# Designing an antibody Fv against Darcynin 1

Target, Darcynin 1 from Actinomycetes: MINEAAATETRFVVFVHLTALPSWLRLPHERRAAVRADELLTAFAAHPRIHTQWIDVESYSAASSDILIAHVTDLADWNLLFEKLRDTSFFSEPYFRVDQILVGIEDGYRAAETGAGAA

Starting Fv: VH: EVQLVESGGGLVQPGGSLRLSCAASGFTINNYVMNWVRQAPGKGLEWVSYIKPNFDFSYYADSVKGRFTISRDNAKNSLYLQMNSLRAEDTAVYYCARLTFNPIDYTSDESGLYWGQGTLVTVSS VL: DIVMTQSPLSLPVTPGEPASISCRSSQSLLKSNGKNLLDWYLQKPGQSPQLLIYLASNRASGVPDRFSGSGSGTDFTLKISRVEAEDVGVYYCMQDLYKITFGQGTRLEIK

The site centred on target L41 to T52, where a helix runs through a loop into a strand, flanked by target E9, R11 and the stretch from H71 to K84. Antibody residues are marked HC (heavy chain) or LC (light chain), and numbering is sequential along each chain. Every structure and binding effect here was computed, not measured.

## CDR-H2 and the light-chain loops

The first variant combined HC K52M with LC Y98F, and its predicted binding was far weaker than that of the starting Fv. HC K52 had hydrogen-bonded to the backbone of target F44, H47 and I50, which a methionine side chain cannot do. LC Y98 had rested against target A46, H47 and K84, and phenylalanine removed its hydroxyl. The variant could not be placed reliably on the target, and either mutation could have been responsible.

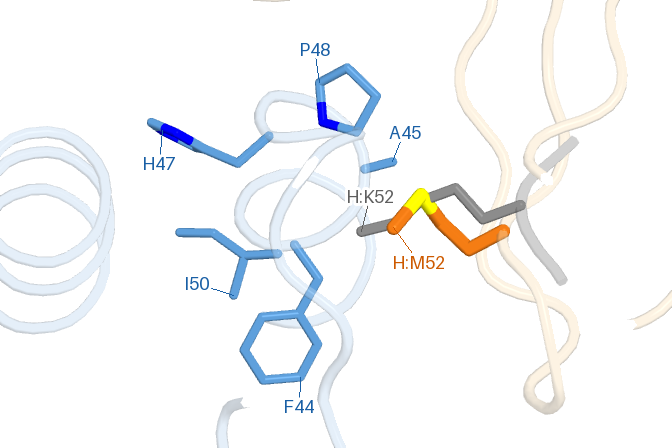
HC K52M beside target F44, H47 and I50, with the old side chain gray, the new one orange and target residues blue. Dashes in these pictures mark polar contacts in a single prediction; the text goes by what most predictions agree on, which may be fewer bonds.

The Fv with LC L97F and LC Y98F was expected to bind less tightly than the starting design, which remained the current lead. LC L97 had lain against target D77, so this pair enlarged one contact residue while trimming its neighbour. No dependable structure emerged. LC Y98F was common to both setbacks, making it a suspect without proving the case.

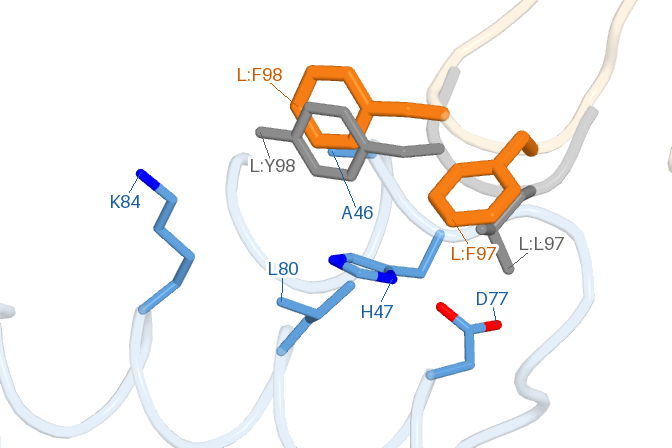
LC L97F and LC Y98F near target A46, H47, D77, L80 and K84.

The variant with HC F57L, LC K31R and LC L97F, set against the current lead, was a stronger predicted binder. HC L57 kept the old ring's contacts with target L41 and F44 and added A45. LC F97 reached beyond target D77 to the hydrophobic L80. LC R31 exchanged a salt bridge to target E9 for one to D77 and no longer sat near the positive R49.

Meanwhile, LC K35 took over the bridge to target E9, and HC Y106 lost its hydrogen bonds to target F12 and E106. Better packing and charge pairing plausibly outweighed that loss. All three mutations were carried forward.

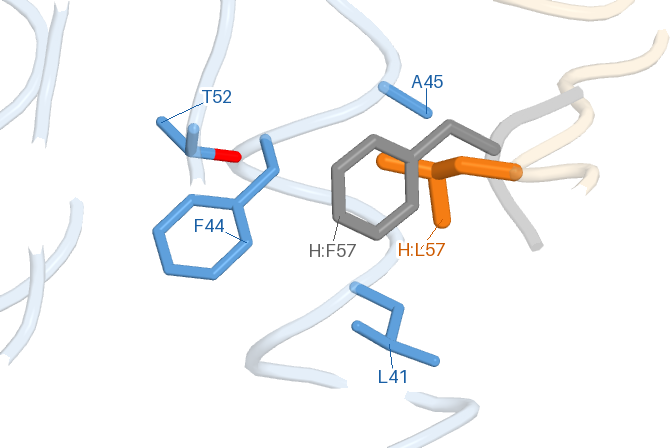
HC F57L with target L41, F44, A45 and T52.

## Around the target's H47 to I50 loop

With HC K52M, HC T100L and LC Y98F, modelled binding was far weaker than in the current lead. HC T100 had made no lasting contact, while the other mutations again removed the lysine's backbone hydrogen bonds and the tyrosine's hydroxyl. Without a trustworthy complex, the structural cause stayed open.

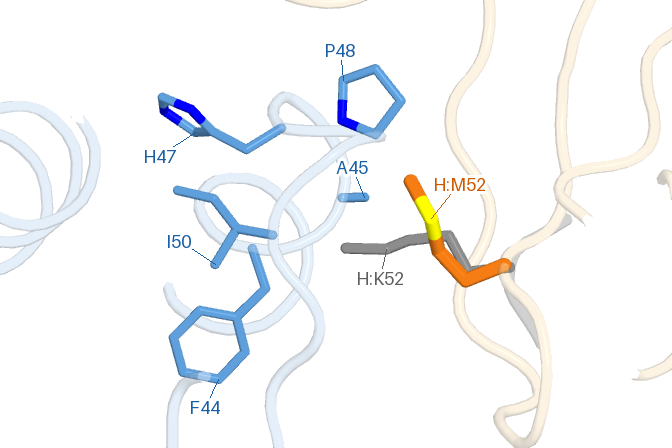
HC K52M near target F44, H47 and I50, with the variant overlaid on the earlier pose.

An Fv carrying HC V33R and HC E110W was predicted to bind much less tightly than the current lead. HC V33 had only grazed target P48, and HC E110 had no steady partner. No clear binding mode was found, but a long, positive arginine may have suited this spot near target R49 poorly.

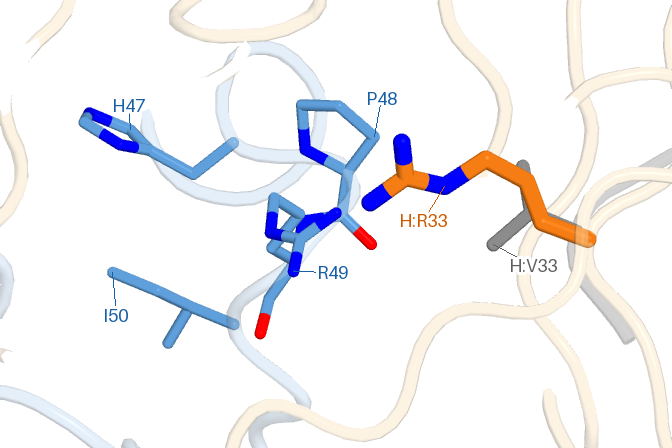
HC V33R by target P48 and R49, with the variant superimposed on the earlier pose.

HC K52R with HC P103E gave a far weaker predicted binder than the current lead. Arginine kept the charge, but its broad tip may not have fitted the backbone groups that held HC K52. HC P103 had brushed target R11, R49, H51 and H71, and losing proline may have loosened CDR-H3. Both ideas remained guesses, since the variant's placement was uncertain.

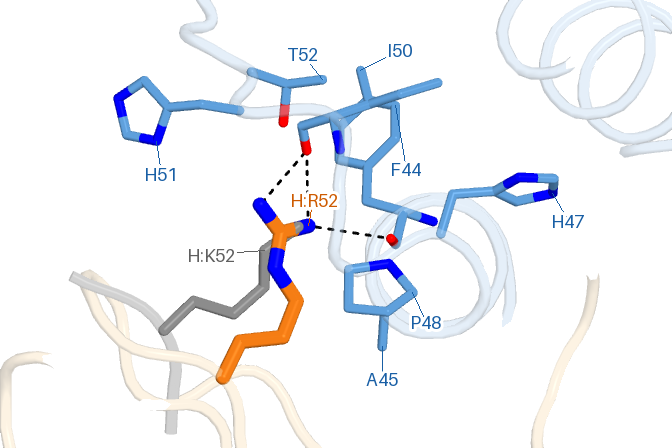
HC K52R among target F44, H47, I50 and H51.

In the variant with HC Y106D and LC D96L, computed binding was much weaker than in the current lead. HC Y106 had leaned on target R11, and LC D96 had formed a salt bridge with target R49. The new contacts could not be established, but leucine cannot balance an arginine's charge, which offered a likely explanation.

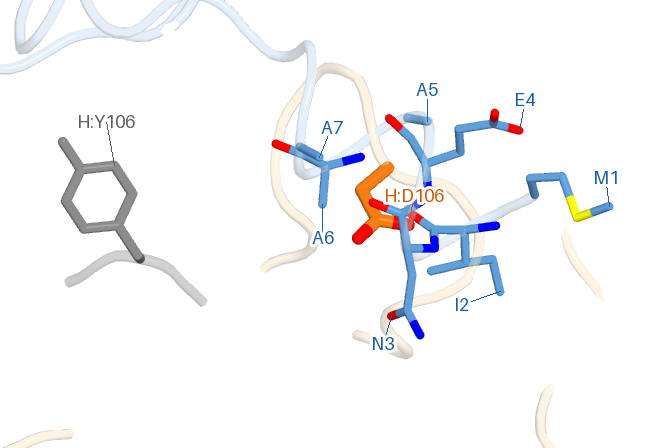
HC Y106D with target M1 to A7, the variant being laid over the earlier pose.

## CDR-L1 and the contacts around target A45 and A46

The Fv with HC S58R, HC D109Y and LC S32N was expected to bind about as tightly as the current lead. HC 58 skimmed target A45 before and after, and HC 109 found no steady partner either way. LC N32 kept the backbone hydrogen bond to target D74 but replaced the serine's side-chain bond with simple packing. The set seemed tolerated and was not kept.

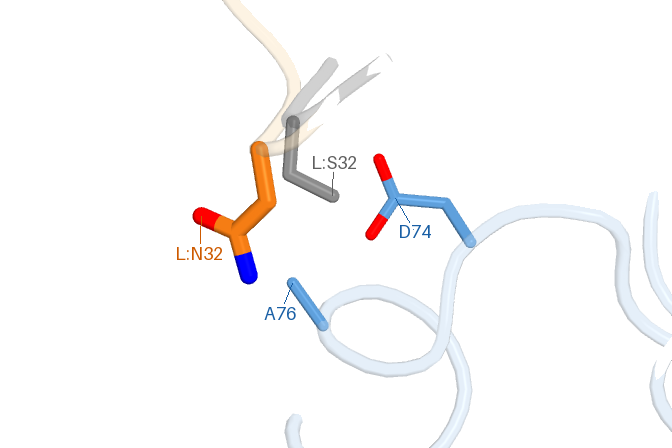
LC S32N next to target D74 and A76.

The variant pairing HC Y50T with LC Y98H was, by prediction, a far weaker binder than the current lead. HC Y50 had hydrogen-bonded to the backbone of target A45 and covered A45 and P48, a reach threonine probably could not match. Histidine offered target A46, H47 and K84 a smaller, more polar ring. No reliable structure was available to separate these effects.

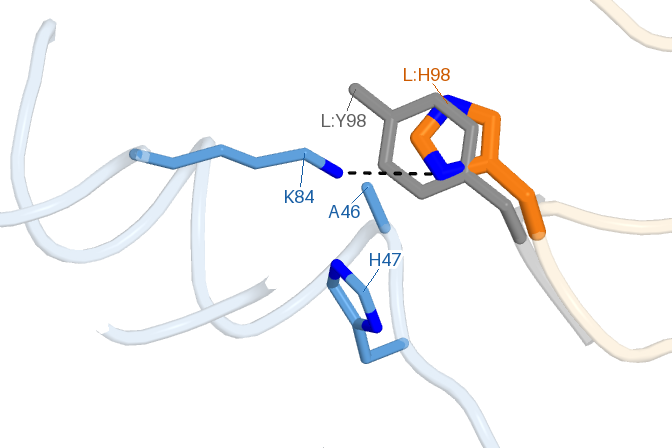
LC Y98H facing target A46, H47 and K84.

With HC S111E and LC K99G, predicted binding was stronger than in the current lead. HC S111 had hardly reached target R49, whereas glutamate formed a salt bridge with it, apparently worth the cost of approaching target E9. LC G99 gave up packing against target A46 but retained the backbone-to-backbone hydrogen bond, which needs no side chain.

HC P53 and HC P103 also settled against target H51, while HC I104 left it and LC F97 slipped off target L80. Both mutations joined the current lead.

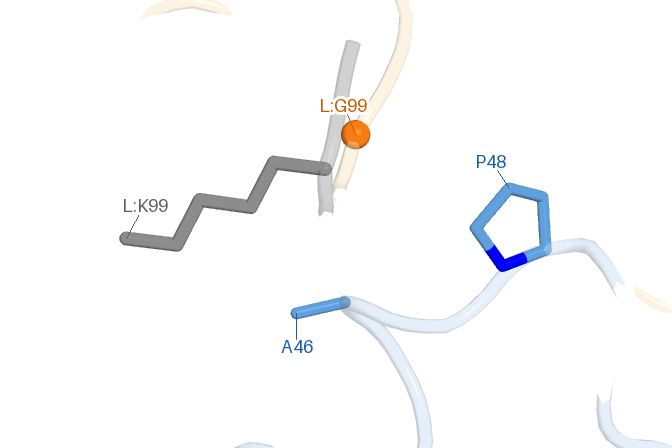
LC K99G alongside target A46 and P48.

## The target's L41 helix and H51 strand

An Fv with HC L57T, HC P103I and LC F97T was modelled to hold the target about as well as the current lead. In a shifted pose, HC T57 lost target F44 but hydrogen-bonded to the A45 backbone. HC I103 traded target H71 for R49 and I50, LC T97 lost the packing on target D77, and HC D56 gained hydrogen bonds to target H51 and T52. New polar contacts may have offset lost packing, and the current lead stayed.

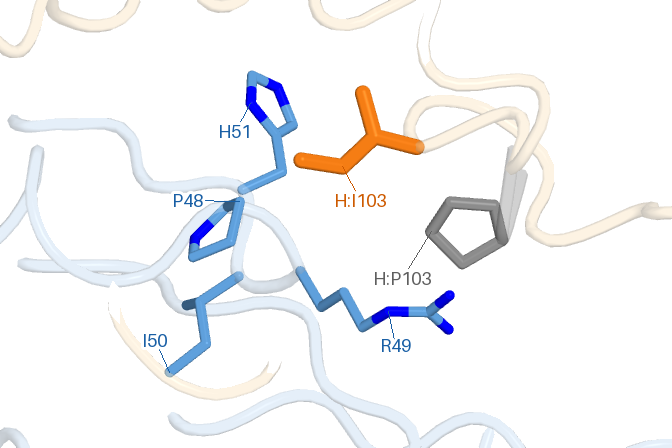
HC P103I by target P48 to H51, with the old binder overlaid on the new pose.

The variant with HC Y50I, HC L57W and LC K35H, compared with the current lead, was a weaker predicted binder. HC I50 still touched target P48 but lost the tyrosine's hydrogen bonds to the A45 and A46 backbone. HC W57 kept target L41 and F44 and swapped A45 for T52, while LC H35 lost the salt bridge to target E9. Some added packing elsewhere apparently did not repay the missing polar contacts.

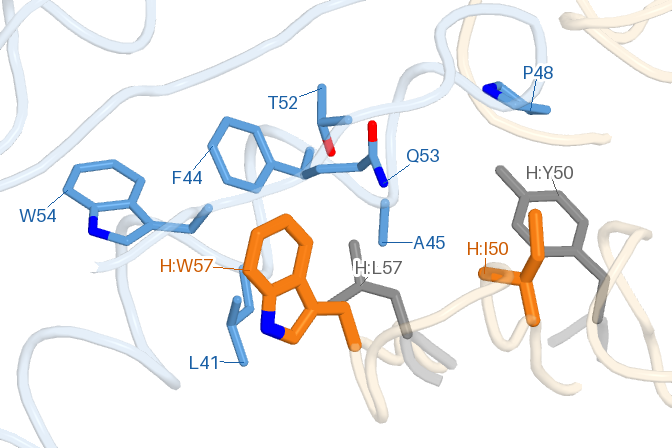
HC L57W and HC Y50I with target L41, F44, A45, P48 and T52.

## CDR-H2 and CDR-H3, from target H51 to R11

In the variant with HC K52M and HC Y106I, computed binding was stronger than in the current lead. HC M52 gave up the lysine's hydrogen bonds and lay against target A45, P48 and H51. HC I106 contacted target A6 and E9 as well as R11, and LC F97 regained target L80. Both mutations were kept.

Methionine was therefore acceptable at HC 52 in this setting. Its earlier failures may have reflected the accompanying LC Y98F or the different background, and its own contribution was never isolated.

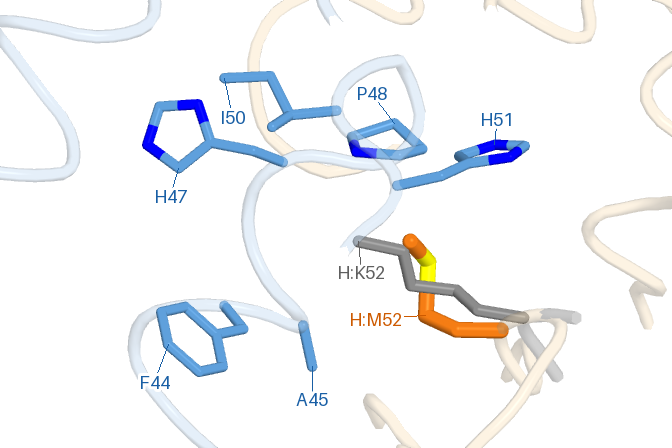
HC K52M against target A45, P48 and H51.

The Fv with HC P53Y and HC N102S was expected to bind less tightly than the current lead. Tyrosine met target H51 just as proline had, while HC S102 lost a faint contact there. HC I104 gained packing on target H51 but lost its backbone hydrogen bond to R11, and HC I106 left target E9. This suggested that the cost lay in a disturbed CDR-H3.

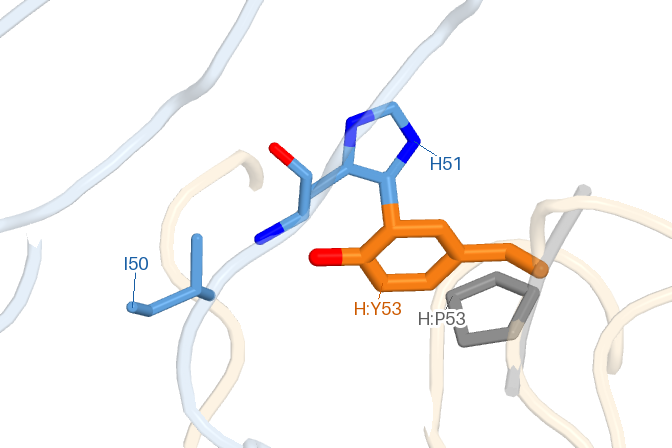
HC P53Y beside target I50 and H51.

The variant with HC I106Y and LC F97L, both reversions, was a far weaker predicted binder than the current lead. HC Y106 only grazed target E9 and R11, and LC L97 lost target L80 and scarcely reached D77. HC I104 also lost its bond to target R11, and LC N33 its bond to target T73 and packing on D74. At least one of the replaced side chains probably helped seat the surrounding loops.

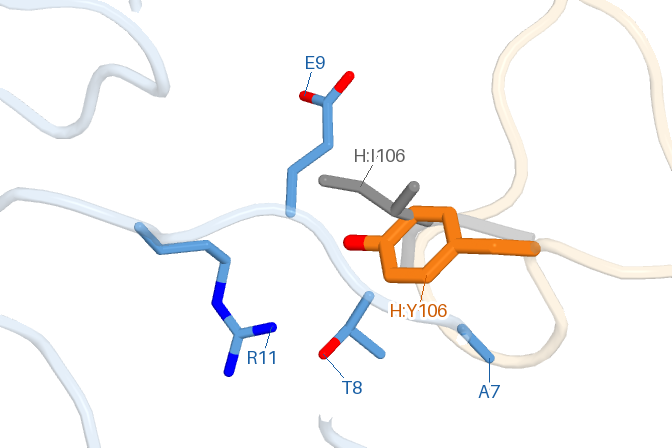
HC I106Y near target E9 and R11, with the old binder superimposed on the new pose.

## The whole interface

The best design carried HC K52M, F57L, Y106I and S111E with LC K31R, L97F and K99G. It was predicted to bind far better than the starting Fv, with moderate confidence in the modelled interface.

Final Fv: VH: EVQLVESGGGLVQPGGSLRLSCAASGFTINNYVMNWVRQAPGKGLEWVSYIMPNFDLSYYADSVKGRFTISRDNAKNSLYLQMNSLRAEDTAVYYCARLTFNPIDITSDEEGLYWGQGTLVTVSS VL: DIVMTQSPLSLPVTPGEPASISCRSSQSLLRSNGKNLLDWYLQKPGQSPQLLIYLASNRASGVPDRFSGSGSGTDFTLKISRVEAEDVGVYYCMQDFYGITFGQGTRLEIK

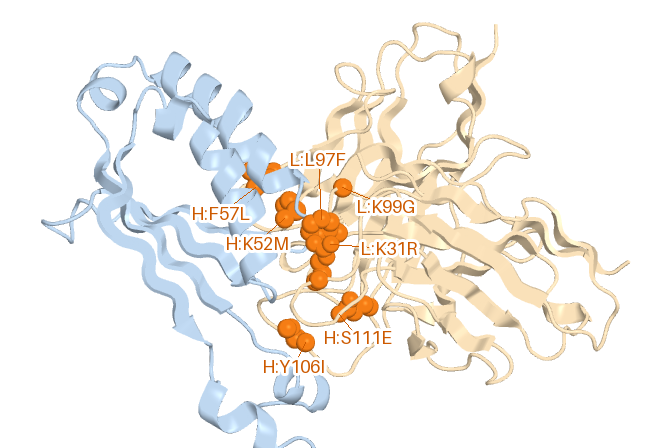
The final complex, with the target pale blue, the binder pale orange and side chains changed from the start as orange spheres.

The predictions favored acidic partners for target R49, at LC 96 and HC 111, and basic ones for target D77 and E9, at LC 31 and LC 35. Around target A45 to P48 they favored tyrosine at HC 50 and LC 98, since every variant replacing either fared worse. HC 52 accommodated a hydrogen-bonding lysine or, in the later background, a packing methionine, while the backbone sufficed at LC 99.

Toward the edges, they favored hydrophobic side chains: HC L57 on target L41 and F44, LC F97 on target D77 and L80, and HC I106 on target A6, E9 and R11. Threonines at HC 57 and LC 97 were nonetheless tolerated in a shifted pose.

Because mutations always came in groups, these preferences are inferences. On that footing, the predictions argued against removing an acid from beside target R49, placing arginine at HC 33 or HC 52, and disturbing the hold of CDR-H3 on target R11.